The target is a transposase from Bacilli, or possibly one domain of it, and the binder is a nanobody.

Target sequence: MLNRNFEAKKPNQKWFTDISYLNYGKGQKAYISAIIDRYDLSIVAYKVSKRNDLKLVMDTLRLALQNNDVSNTVIHSDRGFQYTSKHYKKYLDTNNVKISMS

Starting nanobody: QVQLVESGGGLVQPGGSLRLSCAASRSLSSFILMGWYRQAPGKERESVASHLVGGRTYYADSVKGRFTISRDNAKNTVYLQMNSLKPEDTAVYYCTTTDLDTGVKSWGQGTQVTVSS

Structure prediction before any mutation:
């Protein structure tokens, strides 16, 4: 049994999620919810909205889970109000995705 | 079509430092993600660092604490500051972007970094 099994990383084991914003000239702002795969530091899914709300985060999650095998996935976020909501937790629990927060 | 031009590679002693630059032909705000990948001879290409348009950064475990990704929006340039370089950091380093609107990924031609005594 190889004690180095942890060095063979796979996609969809650990995801980072975060919300950021950007200015679309002429005084407009948009919010971006993104999920990043720790394996290759690439985008798993993202969504853009004029509103920084739970719907933005939930839509991003749904897109990510539609397109990926999440049977062994942990998703990590900060403690933003979207990530501490009951809807967020219930959705991830239903899909057997573990939650990590910092 | 975005053009990405890397520079700043070279030969350096173990423990040394280099700063890579990636000049983009468009505003950096037009990319959801900017990043650096590397490929050593005979190895698969691997991610090094990523920078979200909003400012959040991510690093491979092998470079965390030694490498810093940053950007200068006025110059449309992404940087990789590489400190405490090791022989295993020897690779061709590629700048990459992902278009915010289309999701299309673009790559530079690469710059060689060689860490050798």
């Amino acid at each position: 049994m190889l004690n180095r099994n942890f060095e063979a990383k796979k996609p969809n084991q650990k995801w980072f999620t975060d919300i950021s914003y950007l200015n679309y000239g002429k005084g407009q702002k948009a919010y971006i919810s993104a999920i990043i795969d720790r394996y290759d530091l690439s985008i798993v899914a993202y969504k853009v909205s004029k509103r920084n709300d739970l719907k933005l985060v939930m839509d991003t999650l749904r897109l990510a889970l539609q397109n990926n095998d999440v049977s062994n996935t942990v998703i990590h976020s900060d403690r933003g109000f979207q990530y501490t909501s009951k809807h967020y937790k219930k959705y991830l629990d239903t899909n057997n995705v573990k939650i990590s927060m910092s | 079509q975005v053009q990405l031009v890397e520079s700043g590679g070279g030969l350096v002693q173990p423990g040394g430092s280099l700063r890579l630059s990636c000049a983009a032909s468009r505003s950096l705000s037009s990319f959801i993600l900017m990043g650096w990948y590397r490929q050593a001879p005979g190895k698969e290409r691997e991610s090094v660092a990523s920078h979200l348009v909003g400012g959040r950064t991510y690093y491979a475990d092998s470079v965390k604490g030694r490498f810093t990704i940053s950007r200068d929006n006025a110059k449309n340039t992404v940087y990789l500051q590489m400190n405490s370089l090791k022989p295993e950091d020897t690779a061709v380093y590629y700048c990459t972007t992902t278009d915010l609107d289309t999701g299309v990924k673009s790559w530079g031609q690469g710059t060689q970094v060689t860490v050798s005594s």

The site spans target strand residues F16 to L22, I32, A34, I36, L41 to I43, Y46 and V48, with loop residues R38 to D40 and D78. Numbering is sequential along each chain, not an antibody scheme. All structures and binding outcomes here are computational estimates, and none has been measured. Each candidate mutates the baseline, the best nanobody so far.

What happens with I32L/S50K/G103A? Binder I32 in CDR1 rests on target I32, I43 and Y46, S50 in CDR2 hydrogen-bonds to the target's L41 backbone, and G103 in CDR3 grazes target Y46. The result is a large predicted loss. No reliable pose emerges, and the cause could lie with any of the three mutations.

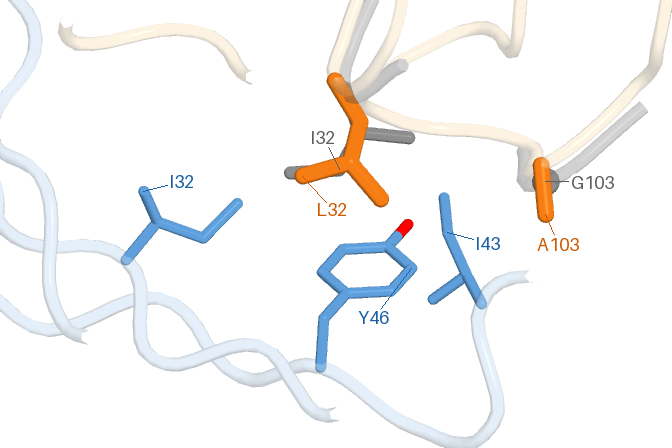
I32L and G103A near target I32, I43 and Y46, with old side chains gray, new ones orange and target residues blue. Each close-up shows one of several predicted models, with close polar atoms joined by dashes; the discussion ignores those that don't recur across predictions.

How does I32V/G54R fare, shortening binder I32 and enlarging G54, which in CDR2 brushes target S20 and Y21? It is predicted to be roughly neutral, so the baseline stays. Valine keeps target I43 and Y46 but loses target I32, while arginine hydrogen-bonds to target S20 and Y21. These changes may offset each other.

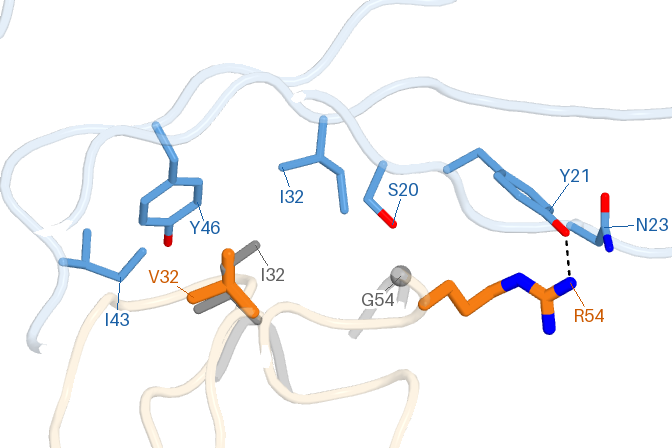
I32V and G54R with target S20, Y21, I32, I43 and Y46.

What about L33I/G103F, which reshapes the CDR1 leucine lying against target S42 and I43 and puts a ring near target Y46? This is a much poorer predicted binder, with no dependable pose. Crowding at either position is plausible.

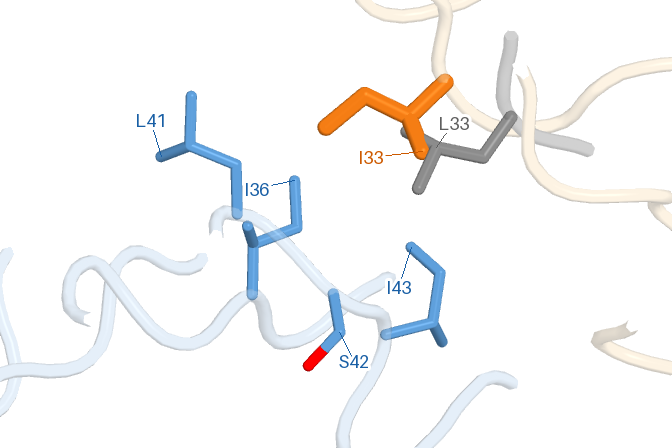
L33I beside target I36, L41, S42 and I43.

What does L33P/R56E do to that same leucine and to CDR2's R56, which forms a salt bridge with target D18? The pair is predicted to be strongly deleterious. There is no trustworthy pose, but glutamate could repel target D18, and proline removes a backbone hydrogen-bond donor.

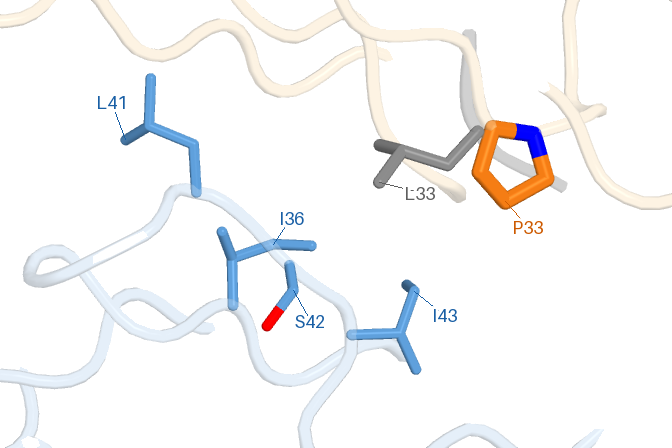
L33P, laid onto the earlier pose, near target I36 and L41 to I43.

Where does L33M/L52K lead, given that L33 touches target S42 and I43, and L52 in CDR2 touches target A34? It brings a predicted loss. Methionine trades target S42 for I36, and lysine gains a salt bridge and a backbone hydrogen bond with target D18. The cost of burying a charge beside target A34 may outweigh those bonds.

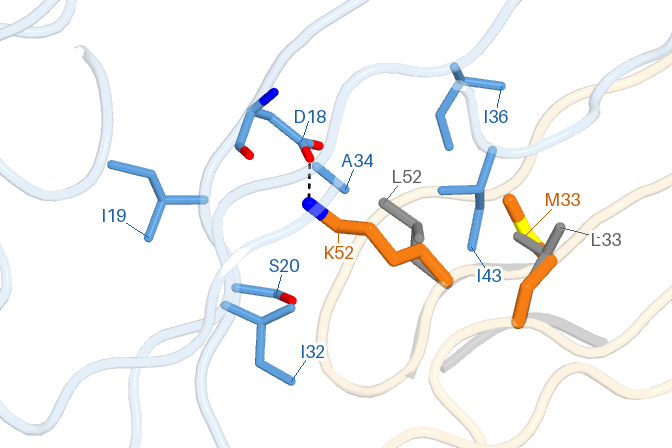
L52K and L33M with target D18, A34, I36 and I43.

And R56D/G103W, altering the partner of target D18 and the glycine beside target Y46? The predicted loss is large, and no convincing pose forms. Charge repulsion and excess bulk are both possible causes.

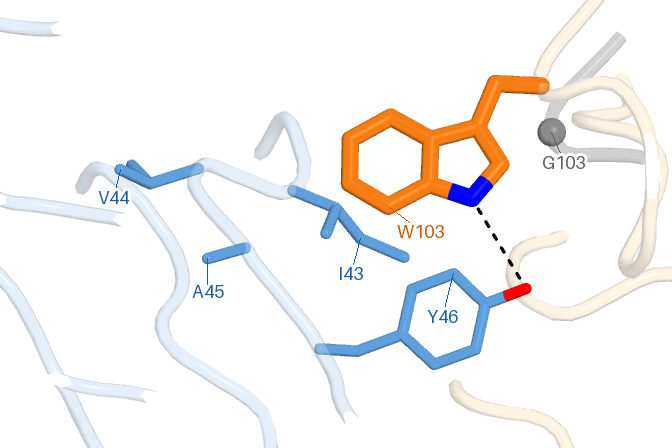
G103W near target I43 to Y46.

What comes of S29L/Y58F? S29 in CDR1 has no steady contact, and Y58 in CDR2 lies on target F16 and I36. This candidate is a better predicted binder and becomes the baseline. L29 just reaches target L22, and F58 adds target L41, although framework Y37 loses its hydrogen bond to target D40. Extra hydrophobic contact may explain the gain, but neither mutation is isolated.

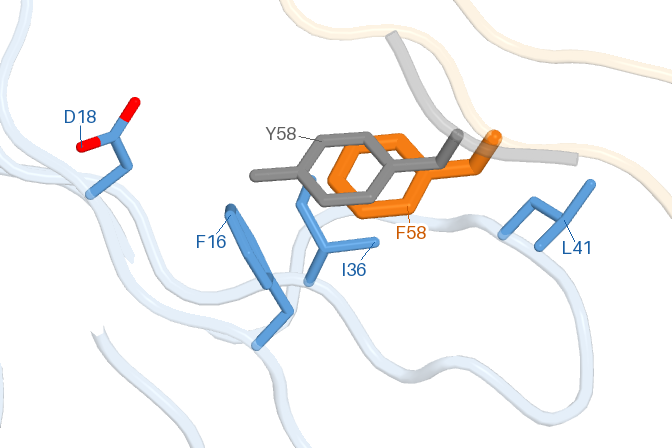
Y58F with target F16, D18, I36 and L41.

How does L33Q/S50L/Y59L compare? L33 contacts target S42 and I43, S50 bonds to the target's L41 backbone, and Y59 in CDR2 only skims that residue. There is essentially no predicted change, and the baseline stands. Glutamine retains target I43, and L59 remains peripheral. L50 packs against target I36 and L41, perhaps compensating for the lost hydrogen bond.

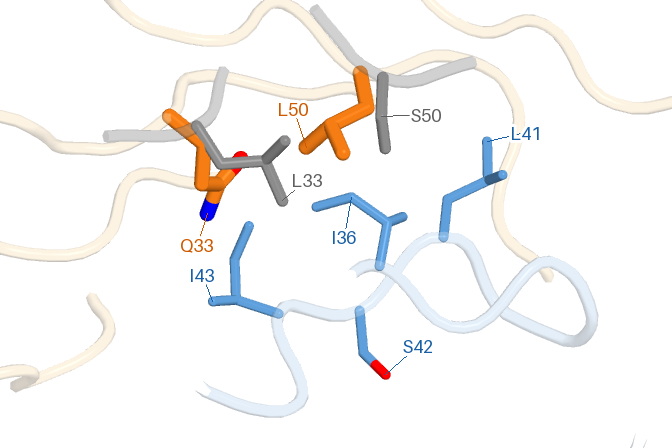
L33Q and S50L beside target I36 and L41 to I43.

What follows from S50M/L52P/G103F? In this baseline, S50 bonds to target L41, L52 touches target I36, and the G103 backbone hydrogen-bonds to target Y46. The candidate is a far poorer predicted binder, lacking a credible pose. Proline may distort CDR2, or phenylalanine may displace CDR3.

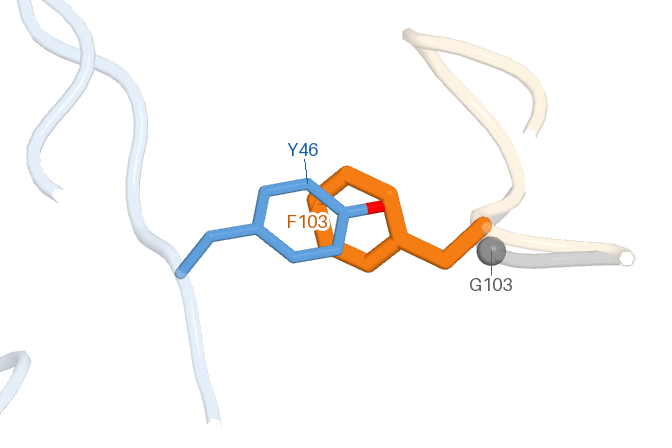
G103F, laid onto the earlier pose, beside target Y46.

What if S50G/D101G removes two side chains, one bonded to target L41 and one in CDR3 grazing target Y46? This is predicted to be deleterious. Both glycines make only faint contact. Position 50 loses its hydrogen bond with no packing to replace it, which may matter more than binder Y37 regaining its bond to target D40.

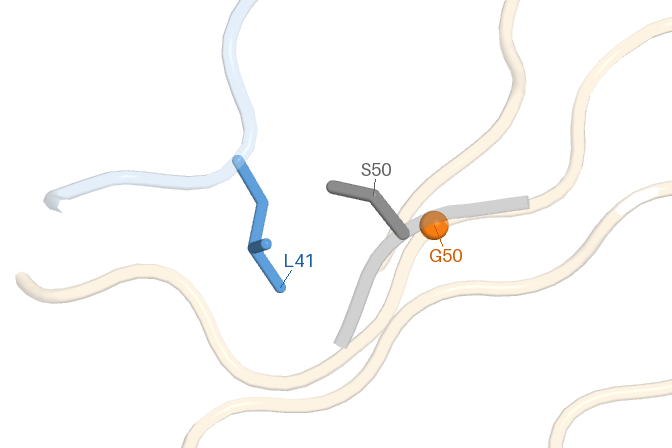
S50G beside target L41.

Where does L33F/Y59I/D101G land, changing the leucine on target S42 and I43 and two residues at the fringes of target L41 and Y46? It is a poorer predicted binder. F33 keeps only target I43, the other two stay marginal, and binder R56 loses a contact with target F16. Thinner packing may be responsible.

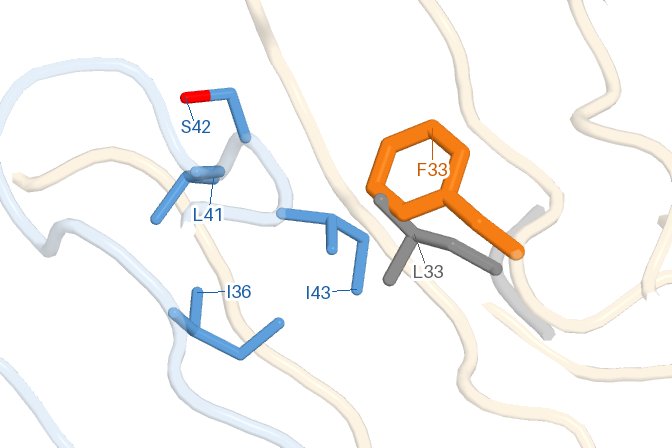
L33F near target I36 and L41 to I43.

What should we expect of S50N/F58L/T102I? S50 bonds to target L41, F58 covers target F16, I36 and L41, and T102 in CDR3 brushes target Y46. A large predicted loss follows. All three replacements keep the same partners, so the contacts do not explain it.

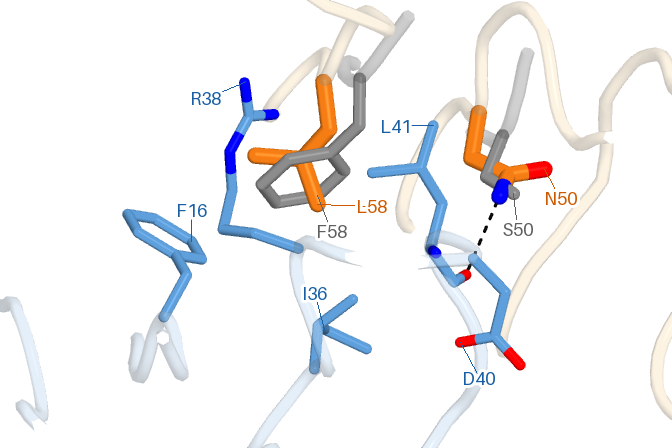
F58L and S50N with target F16, I36, D40 and L41.

How about G54D/G103Y, replacing one glycine at the edge of target S20 and another bonded to target Y46? It is predicted to be severely deleterious, with no reliable pose. Every candidate so far that replaces G103 has lost its pose, suggesting a need for glycine's small size or flexibility, although other mutations were always present.

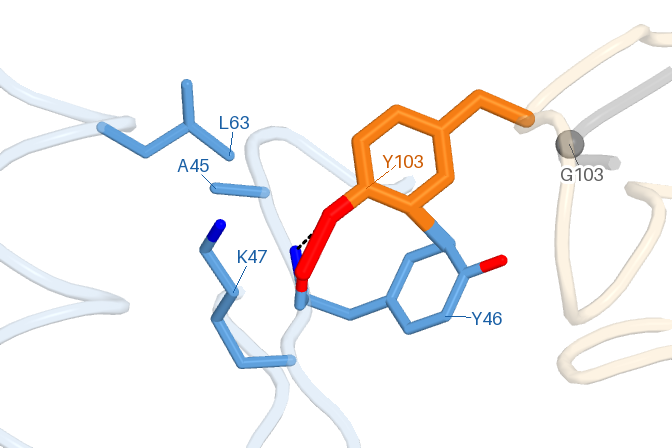
G103Y near target A45, Y46 and K47.

What does L29I/L33F/F58S bring? L29 skims target L22, L33 meets target S42 and I43, and F58 covers target F16, I36 and L41. The predicted loss is large, and the pose is uncertain. L33F has held a pose before, so suspicion falls more on serine leaving the hydrophobic patch uncovered.

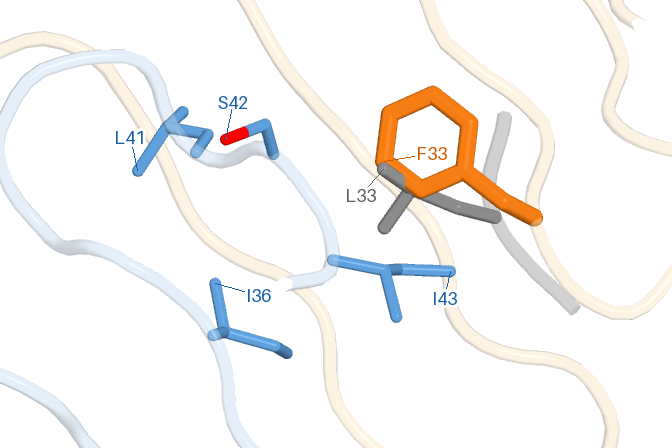
L33F beside target I36, L41, S42 and I43.

What happens when I32D/R56L changes binder I32, now on target I32 and Y46, and R56, which touches target F16 and pairs with D18? We get a much poorer predicted binder with no dependable pose. Placing a charge against hydrophobic residues and removing a salt bridge could each be costly.

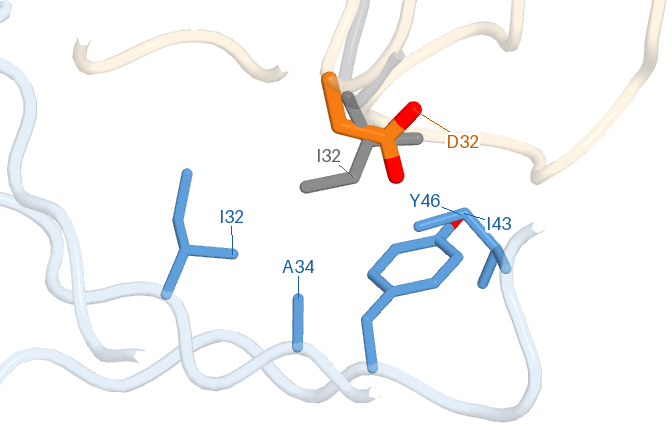
I32D, laid onto the earlier pose, with target I32, A34, I43 and Y46.

How does I32V/V53I/T57S perform? Binder I32 touches target I32 and Y46, while in CDR2, V53 touches target L22 and T57 has no steady partner. The combination is predicted to be beneficial and becomes the baseline. V32 keeps target Y46, S57 remains out of contact, and I53 holds target L22 while adding a backbone hydrogen bond to target S20. Binder Y37 also regains its bond to target D40. These bonds may outweigh some lost packing, though no single mutation can be credited.

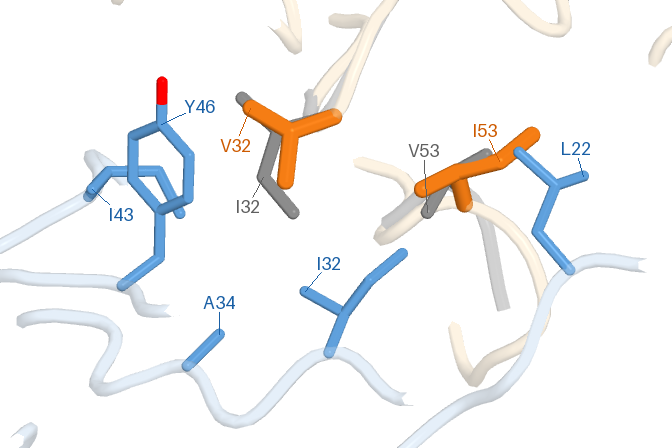
I32V and V53I with target L22, I32, I43 and Y46.

What of L29Y/G54N/R56K? L29 now rests on target L22, G54 grazes target S20 and Y21, and R56 only skims target D18 in this model. The outcome is a large predicted loss. Y29 and K56 keep similar contacts, and N54 hydrogen-bonds to target S20, but binder I53 loses its backbone bond there. That exchange may shift CDR2 unfavorably, though it is a thin explanation for so large a drop.

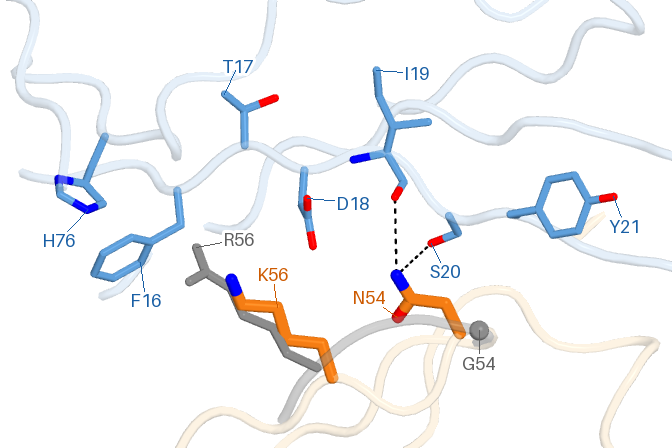
G54N and R56K near target F16 to Y21.

What does L52F/F58Y do, enlarging the leucine on target S20 and A34 and restoring tyrosine over target F16, I36 and L41? It yields a predicted gain and becomes the baseline. F52 spreads across target D18, I19, S20, I32, A34 and I36, while Y58 gives up target L41. The ring at 52 probably fills space that leucine left open, although the mutations are not tested separately.

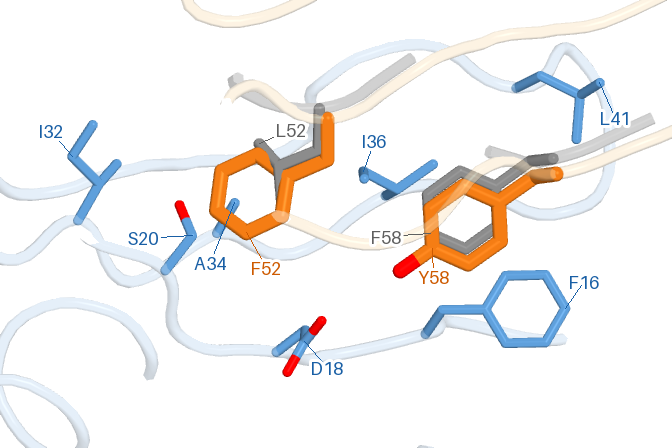
L52F and F58Y with target F16, D18, S20, I32, A34 and I36.

And L33Y/I53L/G55E? L33 lies on target S42 and I43, I53 touches target L22 and bonds to S20, and G55 in CDR2 grazes target S20. This is predicted to be strongly deleterious. Without a trustworthy pose, we cannot separate crowding at 33 from disruption of CDR2.

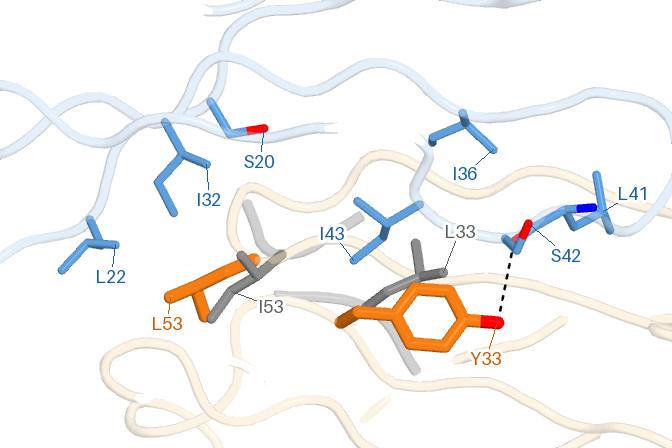
I53L and L33Y with target S20, L22, S42 and I43.

The best design overall therefore carries S29L/I32V/L52F/V53I/T57S, with position 58 back to tyrosine. It is a far better predicted binder than the start, and its interface is modelled with confidence.

Final nanobody: QVQLVESGGGLVQPGGSLRLSCAASRSLLSFVLMGWYRQAPGKERESVASHFIGGRSYYADSVKGRFTISRDNAKNTVYLQMNSLKPEDTAVYYCTTTDLDTGVKSWGQGTQVTVSS

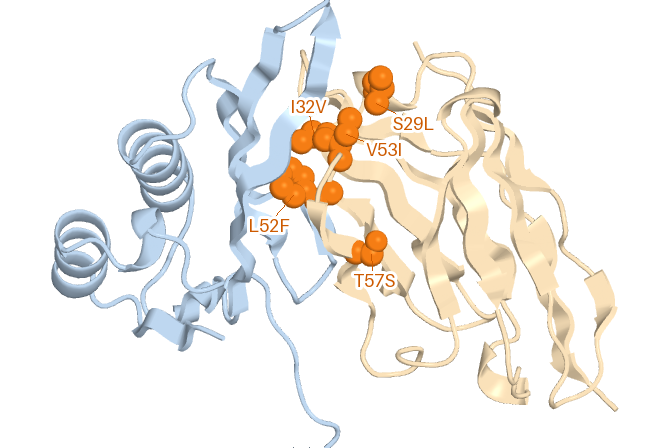
The whole final complex, with the target pale blue, the binder pale orange and side chains that differ from the start as orange spheres.

So what does this target want? The predictions favor hydrophobic cover for its strands: phenylalanine at binder position 52 over target I32, A34 and I36, an aromatic ring at 58 over target F16, and compact aliphatic residues at 32, 33 and 53 against target Y46, I43 and L22. Polar contacts frame this core. Binder R56 pairs with target D18 and D78, and framework D61 with target R38. Binder Y37 and S50 bond to the target backbone at D40 and L41, while the nanobody's own backbone bonds to target S20 through I53 and to target Y46 through D99, L100 and G103.

The predictions argue against replacing G103 or R56, putting charge at 32 or 52, introducing proline at 33 or 52, and giving up the ring at 58. Because every candidate combines mutations, these warnings rest on patterns, not isolated effects.